Q: The target is a NIPSNAP family protein from Microbacteriaceae: MITIHLRYQIDPEQLDTFTEYGRRWIRLVNRLGGDHHGYFLPAEGDNDEAFALFSFPSLAAYEQYRRAAETDQECIDAYELVRGTGCIVRFERRFQTPLFGDAAVMGEPA

The starting antibody Fv, numbered sequentially along its heavy (HC) and light (LC) chains, is: VH: EVQLVQSGAEVKKPGASVKVSCKASGYEITDYSIYWVRQAPGQGLEWIGEIHIDFGIKNFNEKFKSRATLTVDTSTSTAYLELSSLRSEDTAVYYCARNSRDFYWGQGTLVTVSS VL: DIQMTQSPSSLSASVGDRVTITCKASQNVKNRLAWFQQKPGKAPKGLIRSASKLLSGVPSRFSGSGSGTDFTLTISSLQPEDFATYYCQQLYSSSWTFGQGTKVEIK

Predicted structure:
């Protein structure tokens, strides 16, 4: 199990665009074999910072997802939301081993 | 702080290929699209294409799609445009640019195609 | 491809004049339009993105308006450093086409 941690710096004036981008990628990662844990948007403190977390069974599965996304029309459409807008100023990607809490408390269907 | 520094001028014969480099500094090259534009002498700007490594995206002006290759070497933070089957009308200044909140441009690379 | 047509192709103006340049898209590009300034021998410089959003360090005498297919760049009071060629670019389709340019010259 590998978790991908994305840290974004965004344009605060384009938060609505970023929110739609995040909403789409939650669904797209899940459709393409991942498990998305959510986007975390600015609330208090810095108004230009956001995070996203999602997991795959392995780095190989993550790599397959990356290849599939390159030609997937919905993934291309999601990229087009931010392409040329300056909405995403920069981001960092890290790969981590997850430590999740008790699965019985999570309550997610199989 | 953000800089795009391009390779020097080149002279090529018709039918040859050219590879123009664009070295990025002040940021991680994988974080943004790099796109390429050319300008023939006395003429306007013409968009060639873009590459975004982290999204795995390449987009091309249809005019160049069969002859242009866009790559990025992440270990040297350098983007490349290769244009094959050169013709005299490919003589131009070639620019790399980064599209983000602001636009950043390389200084340009003159490519001259003459027999 | 989306064709971008600028008007006029060139104009002559004096320091202090109000200058208006138009850009028409062959298809709806929403607000995905940028304006650039270019001086001879130099790389282009971004002025405006998203049709009307002024970029960092660009003087407030520059403004953009429009949406869909019809766009306008306005310079409210022309300065000596504003004599240049101006380009619009649509950032909507997969191929980001430029207008042919508008040269602003001293009268």
């Amino acid at each position: 199990m590998i978790t991908i941690h994305l840290r974004y710096q965004i344009d605060p004036e384009q938060l609505d665009t970023f929110t739609e981008y995040g909403r789409r990628w939650i669904r797209l990662v899940n459709r393409l074999g991942g498990d998305h844990h959510g986007y975390f948007l600015p609330a208090e403190g810095d108004n230009d910072e956001a995070f996203a977390l999602f997991s795959f069974p392995s780095l190989a599965a993550y790599e397959q997802y990356r290849r599939a996304a390159e030609t997937d029309q919905e993934c291309i459409d999601a990229y087009e939301l931010v392409r040329g807008t300056g909405c995403i100023v920069r981001f960092e990607r890290r790969f981590q081993t997850p430590l999740f809490g008790d699965a019985a408390v999570m309550g997610e269907p199989a | 702080e953000v800089q795009l520094v391009q390779s020097g001028a080149e002279v090529k014969k018709p039918g040859a290929s050219v590879k123009v480099s664009c070295k990025a500094s002040g940021y991680e090259i994988t974080d943004y699209s790099i796109y390429w534009v050319r300008q023939a002498p006395g003429q306007g700007l013409e968009w060639i294409g873009e590459i975004h490594i982290d999204f795995g995206i390449k987009n091309f002006n249809e005019k160049f799609k069969s002859r242009a290759t866009l790559t990025v070497d992440t270990s040297t933070s350098t983007a490349y445009l290769e244009l094959s089957s050169l013709r005299s009308e490919d003589t131009a200044v070639y620019y790399c640019a980064r599209n983000s909140r602001d636009f950043y441009w390389g200084q340009g690379t003159l490519v001259t195609v003459s027999s | 491809d989306i064709q971008m047509t600028q008007s006029p192709s060139s104009l002559s103006a004096s320091v202090g004049d109000r200058v208006t340049i138009t850009c028409k898209a062959s298809q709806n590009v929403k607000n995905r339009l940028a304006w650039f300034q270019q001086k001879p021998g130099k790389a282009p410089k971004g002025l405006i993105r998203s049709a009307s959003k002024l970029l960092s360090g660009v003087p407030s005498r520059f403004s953009g308006s429009g949406s869909g297919t019809d766009f306008t760049l306005t310079i409210s009071s022309l300065q000596p450093e504003d004599f240049a060629t101006y380009y619009c670019q649509q950032l909507y389709s997969s191929s980001w086409t430029f207008g042919q340019g508008t040269k602003v010259e001293i009268k």

A: All structures and binding effects here are computed rather than measured, and may be mistaken.

Q: One variant puts isoleucine in place of HC Gly56, methionine in place of LC Arg32 and glutamate in place of LC Ser94. The glycine grazes target Arg66 and Glu70, the arginine hydrogen-bonds to the target backbone at Glu80, Leu81 and Arg83, and the serine's backbone bonds to Arg83. My colleague expects poorer binding. Do you?

A: Yes, the prediction agrees. No reliable pose emerges to show why, and the starting sequence remains the working design.

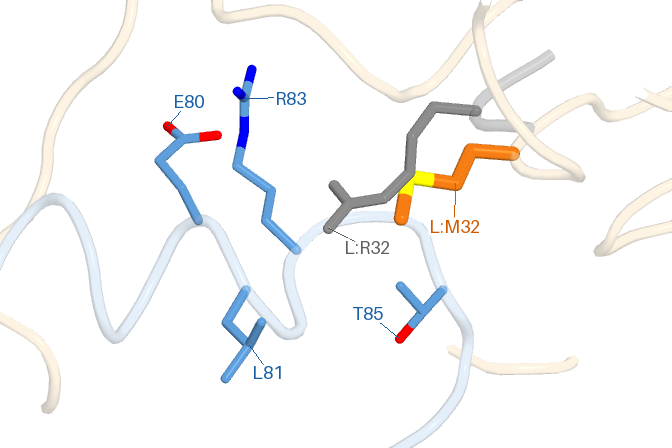
Methionine (orange) in place of LC Arg32 (gray), with target Glu80, Leu81, Arg83 and Thr85 (blue). Dashes in these pictures mark polar contacts in a single prediction; some don't hold up in repeat predictions, and the text doesn't count them.

Q: HC Ile53 and Asp54 touch target Arg66, the aspartate also pairing with target Arg93, while LC Trp96 rests on target Arg83 and Gly84. What happens with proline in place of Ile53, asparagine in place of Asp54 and tyrosine in place of Trp96?

A: Predicted binding is impaired, so all three are dropped. The pose is uncertain, and no single mutation can be blamed.

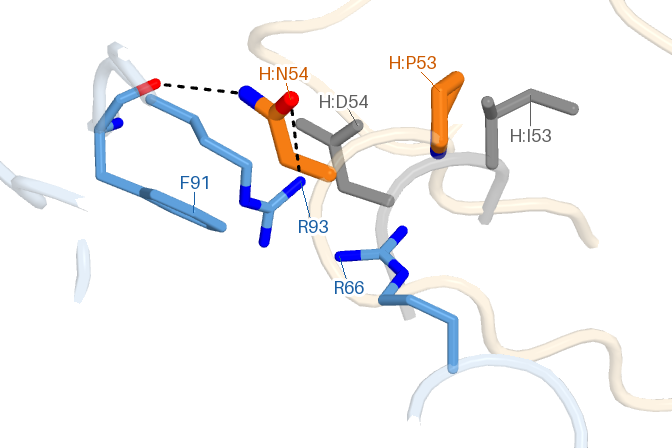
Asparagine and proline in place of HC Asp54 and Ile53, with target Arg66, Phe91 and Arg93.

Q: Tighter or looser with glycine in place of LC Ser93, whose backbone bonds to target Arg83?

A: Neither, really, in the prediction, so serine stays. Glycine keeps the backbone bond, suggesting the serine side chain adds little.

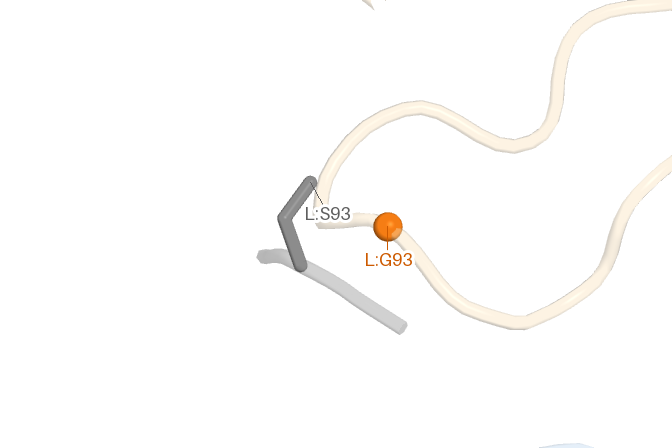
Glycine in place of LC Ser93.

Q: Serine in place of HC Asp54, the salt-bridge partner of target Arg93, would impair recognition. True?

A: Not true; predicted recognition holds steady, and the working design is unchanged. Serine hydrogen-bonds to target Arg66, while HC Asp31 takes over the Arg93 bridge, which may compensate.

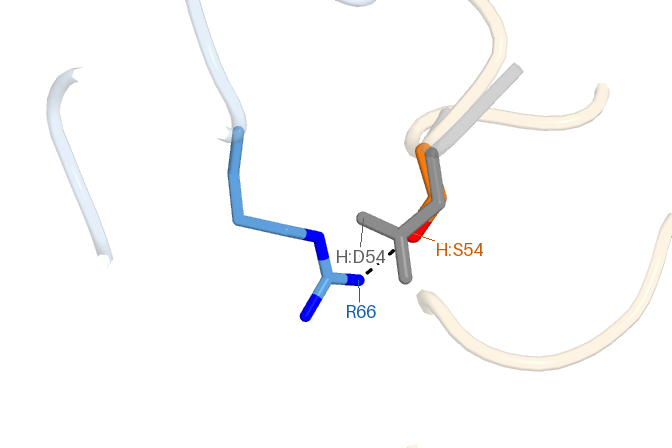
Serine in place of HC Asp54, with target Arg66, the old binder overlaid on the new pose.

Q: HC Asp31 brushes target Phe91, and LC Tyr92 brushes target Glu80. Does glutamate in place of each, and of HC Asp54, strengthen or weaken binding?

A: It is predicted to strengthen it, and all three carry forward. Both HC glutamates pack against target Phe91. HC Glu31 pairs with target Arg90, despite the like charge of target Glu92 nearby, and HC Glu54 keeps the Arg93 bridge. LC Glu92 has no steady contact. The longer acids may reach this strand better, though no mutation is isolated.

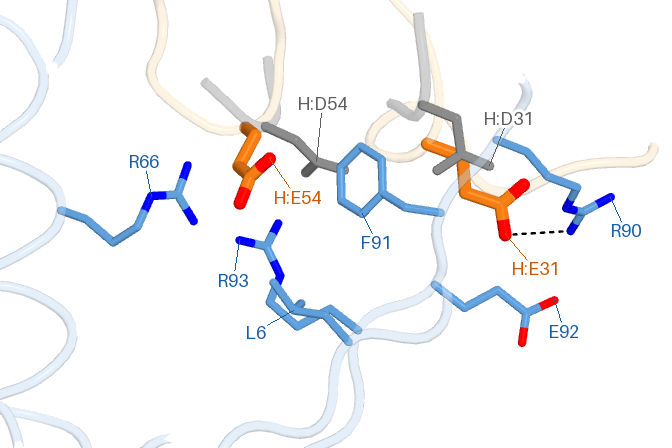
Glutamates in place of HC Asp31 and Asp54, with target Arg66, Arg90, Phe91, Glu92 and Arg93.

Q: Is the binder worse with aspartate in place of LC Ser93, at that backbone bond to target Arg83?

A: Yes, it is predicted to bind worse, so serine stays. No dependable pose explains it, but a nearby arginine does not guarantee that an acid helps.

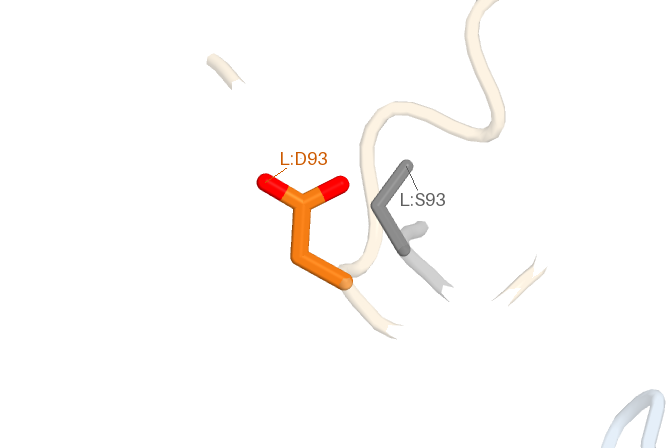
Aspartate in place of LC Ser93.

Q: Take aspartate in place of HC Glu31, which pairs with target Arg90, plus lysine in place of LC Arg49 and histidine in place of LC Ser50, both skimming target Thr85. Is binding poorer, as my colleague thinks?

A: Yes, far poorer in the prediction, and none is kept. Shortening the acid might cost its reach, but the pose is unresolved and either LC mutation could be responsible.

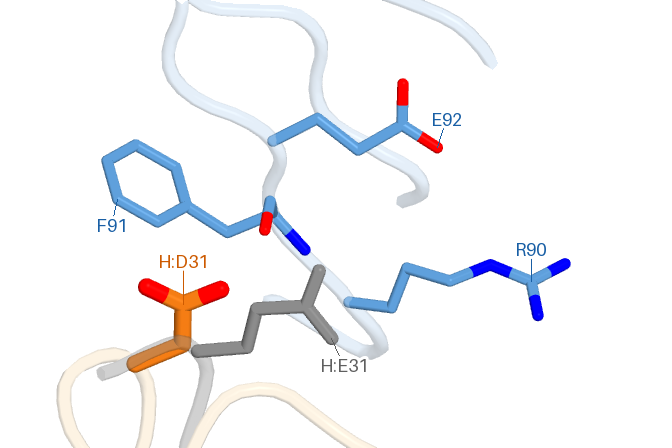
Aspartate in place of HC Glu31, with target Arg90, Phe91 and Glu92.

Q: HC Ser100 grazes target Val89, and the backbones of LC Ser93 and Ser94 hold target Arg83. Explain what arginine in place of Ser100, proline in place of Ser93 and leucine in place of Ser94 do.

A: They severely impair predicted binding and are discarded. Crowding by arginine or distortion of the LC loop is conceivable, but no trustworthy pose shows either.

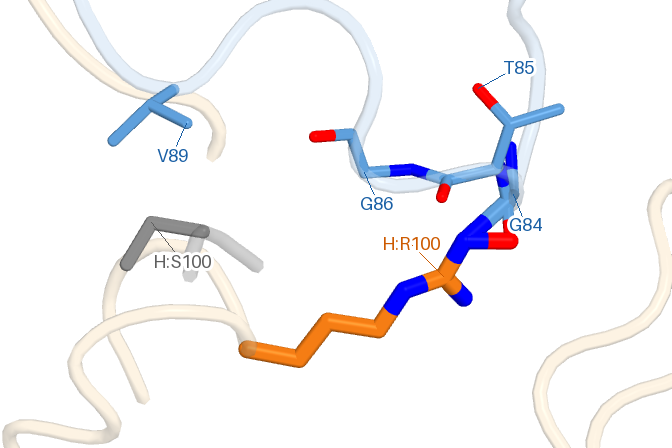
Arginine in place of HC Ser100, with target Gly84, Thr85, Gly86 and Val89.

Q: In CDR-H2, HC His52 lies against target Tyr79. Tighter or looser with glycine in its place?

A: Tighter, by prediction, and glycine joins the working design. It hardly meets Tyr79, but HC Ile53 now packs against target Tyr79 and Phe91, and HC Glu54 hydrogen-bonds to target Tyr21. Removing the ring probably lets the loop settle closer, although HC Glu31 loses its salt bridge.

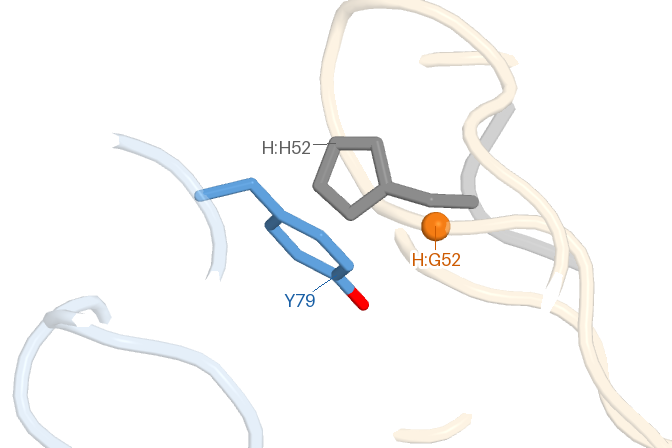
Glycine in place of HC His52, with target Tyr79.

Q: HC Tyr32 rests on target Arg90, and LC Leu91 on target Gly84. Glutamate in place of Tyr32, aspartate in place of Leu91 and leucine in place of HC Gly52, beside target Tyr79, would impair recognition. True?

A: True; predicted recognition falls sharply, and none is kept. With no clear pose, lost packing and renewed bulk at HC position 52 are only possible causes.

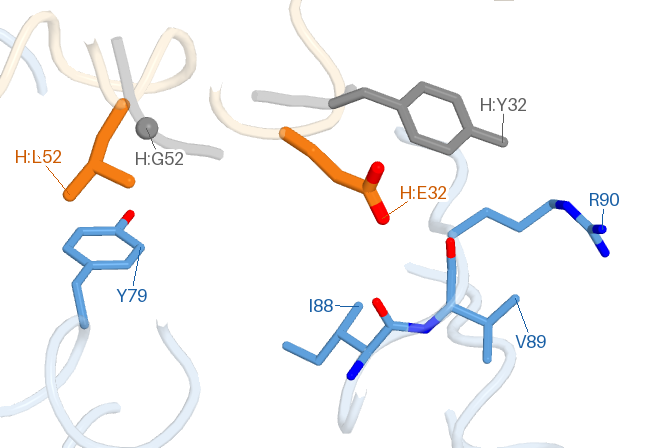
Glutamate and leucine in place of HC Tyr32 and Gly52, with target Tyr79, Ile88, Val89 and Arg90.

Q: Does phenylalanine in place of LC Trp96, which lies against target Arg83, strengthen or weaken binding?

A: It is predicted to weaken it, so tryptophan stays. Phenylalanine touches both Arg83 and Gly84 in this target loop, so the contacts do not explain the loss.

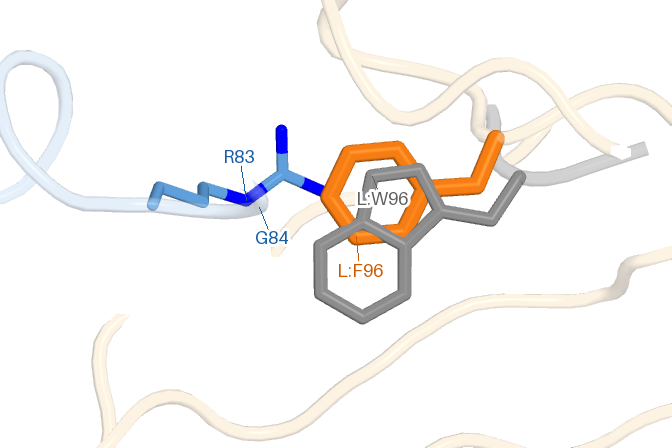
Phenylalanine in place of LC Trp96, with target Arg83 and Gly84.

Q: HC Glu31 now sits against target Phe91 and Glu92. Is the binder worse with tyrosine in its place?

A: Yes, modelled binding is worse, and glutamate remains. Tyrosine keeps both contacts, packs against target Arg93 and hydrogen-bonds to its backbone. Those gains leave the result unexplained, though an acid may better suit a strand carrying two arginines.

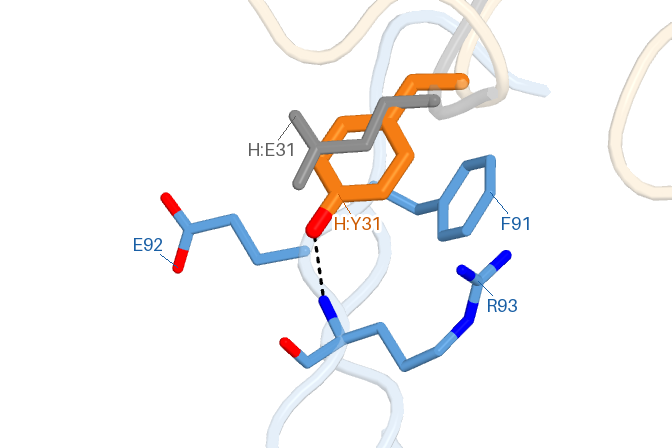
Tyrosine in place of HC Glu31, with target Phe91, Glu92 and Arg93.

Q: HC Phe55 nestles against Trp25, Tyr65 and Ala69 on the target's helices. My colleague expects poorer binding with glutamine in its place. Your opinion?

A: It is predicted to bind more strongly, and glutamine carries forward. It still meets Trp25 and adds a hydrogen bond to Tyr65, while HC Glu31 gains a backbone-to-backbone bond with target Phe91. The site seems to reward a side chain that can both pack and hydrogen-bond.

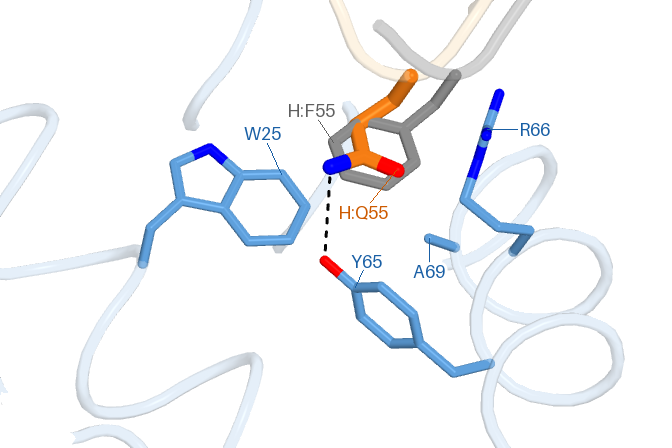
Glutamine in place of HC Phe55, with target Trp25, Tyr65, Arg66 and Ala69.

Q: Explain the effect of threonine in place of HC Glu28 and prolines in place of HC Ser33 and Ile53. Only the isoleucine has a steady contact, with target Phe91.

A: Predicted binding is enhanced, and all three enter the working design. HC Pro53 keeps that contact, HC Pro33 skims target Tyr79, and HC Thr28 has no lasting partner. Elsewhere, HC Lys58 pairs with target Glu70 and HC Gln55 reaches target Ala69. The prolines may stiffen their loops helpfully, but none of the mutations is isolated, and Pro53 also appears in an earlier losing variant.

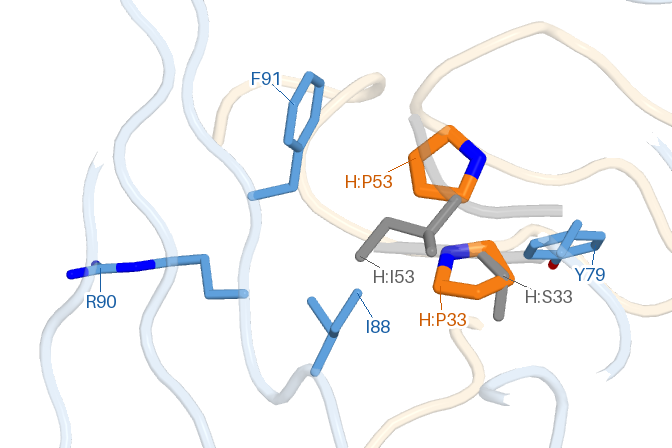
Prolines in place of HC Ile53 and Ser33, with target Tyr79, Ile88, Arg90 and Phe91.

Q: HC Glu54 now hydrogen-bonds to target Tyr8 and Tyr21, LC Leu91 brushes target Gly84, and LC Ser94 holds target Arg83. Tighter or looser with aspartate in place of Glu54, isoleucine in place of Leu91 and asparagine in place of Ser94?

A: Much looser in the prediction, so all are dropped. Aspartate forms a salt bridge with target Arg93 but loses Tyr8, while isoleucine packs against Gly84 and asparagine retains the backbone bond. The shorter acid is a plausible cause, though the LC mutations may contribute.

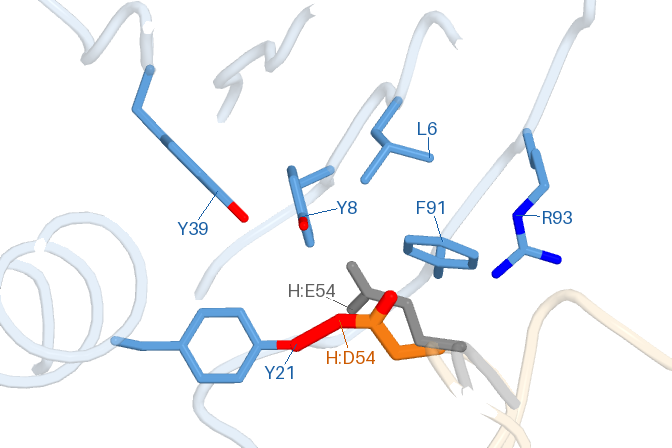
Aspartate in place of HC Glu54, with target Tyr8, Tyr21, Phe91 and Arg93.

Q: Methionine in place of HC Ile34, which has no steady target contact, would impair recognition. True?

A: True, as predicted, so isoleucine stays. Methionine makes no steady contact either, so any effect is presumably indirect, perhaps through the shape of CDR-H1.

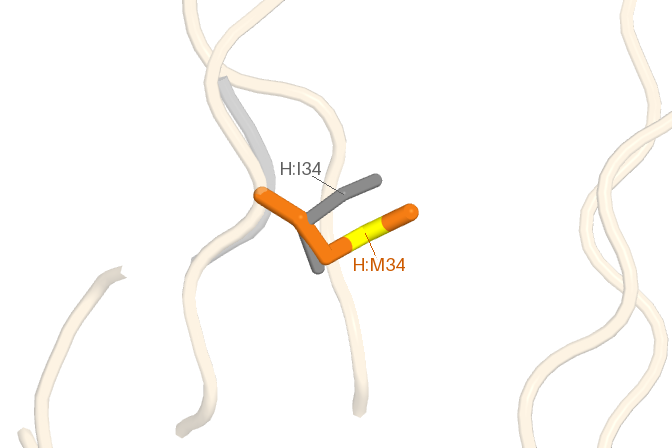
Methionine in place of HC Ile34.

Q: Consider aspartate in place of HC Glu54, leucine in place of HC Gln55 and phenylalanine in place of HC Ile57. Glu54 and Gln55 bond to target tyrosines, and Ile57 lies against target Glu70, Cys75, Ile76 and Tyr79. Does this strengthen or weaken binding?

A: It is predicted to weaken it, and none is kept. Aspartate pairs with target Arg66 and Arg93, leucine meets target Trp25 and Arg66, and phenylalanine widens the packing. Yet the hydrogen bonds to target Tyr8, Tyr21 and Tyr65 disappear, which may outweigh those gains.

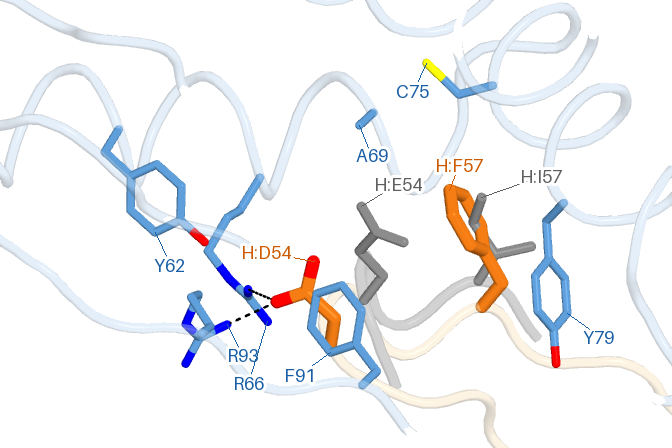
Aspartate and phenylalanine in place of HC Glu54 and Ile57, with target Arg66, Ala69, Cys75, Tyr79, Phe91 and Arg93.

Q: Which design is best overall?

A: The working design with HC Thr28, Glu31, Pro33, Gly52, Pro53, Glu54 and Gln55, plus LC Glu92. It has a confidently modelled interface and is predicted to bind far better than the start: VH: EVQLVQSGAEVKKPGASVKVSCKASGYTITEYPIYWVRQAPGQGLEWIGEIGPEQGIKNFNEKFKSRATLTVDTSTSTAYLELSSLRSEDTAVYYCARNSRDFYWGQGTLVTVSS VL: DIQMTQSPSSLSASVGDRVTITCKASQNVKNRLAWFQQKPGKAPKGLIRSASKLLSGVPSRFSGSGSGTDFTLTISSLQPEDFATYYCQQLESSSWTFGQGTKVEIK

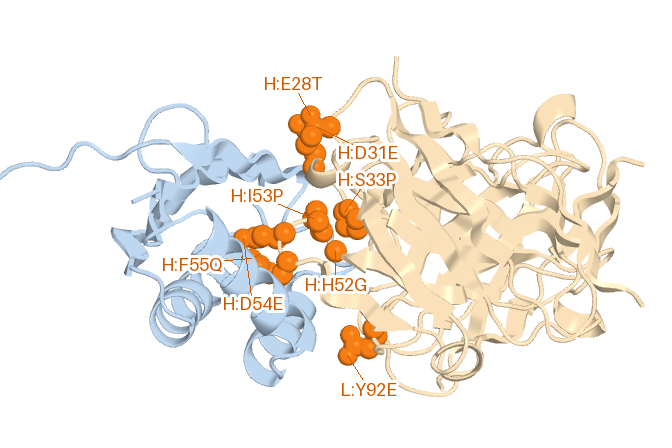
The final complex, with the target pale blue, the binder pale orange and side chains that differ from the start as orange spheres.

Q: What does this target want from a binder?

A: The predictions favor a CDR-H2 that fits closely among the target's aromatic residues: glycine at HC 52, a long acid at HC 54 to reach Tyr8 and Tyr21, and glutamine at HC 55 to meet Trp25 and Tyr65. HC Ile57 and Lys58 add packing and a salt bridge along the target's helices. HC Glu31 and Tyr32 hold the target strand around Arg90 and Phe91, while small, neutral residues at LC 93 and 94 and tryptophan at LC 96 cradle target Arg83.

They disfavor an acid at LC 93, a smaller ring at LC 96, tyrosine at HC 31, methionine at HC 34 and probably bulk at HC 52. Trading the hydrogen bonds to the target's tyrosines for extra salt bridges or hydrophobic contact also looks unfavorable.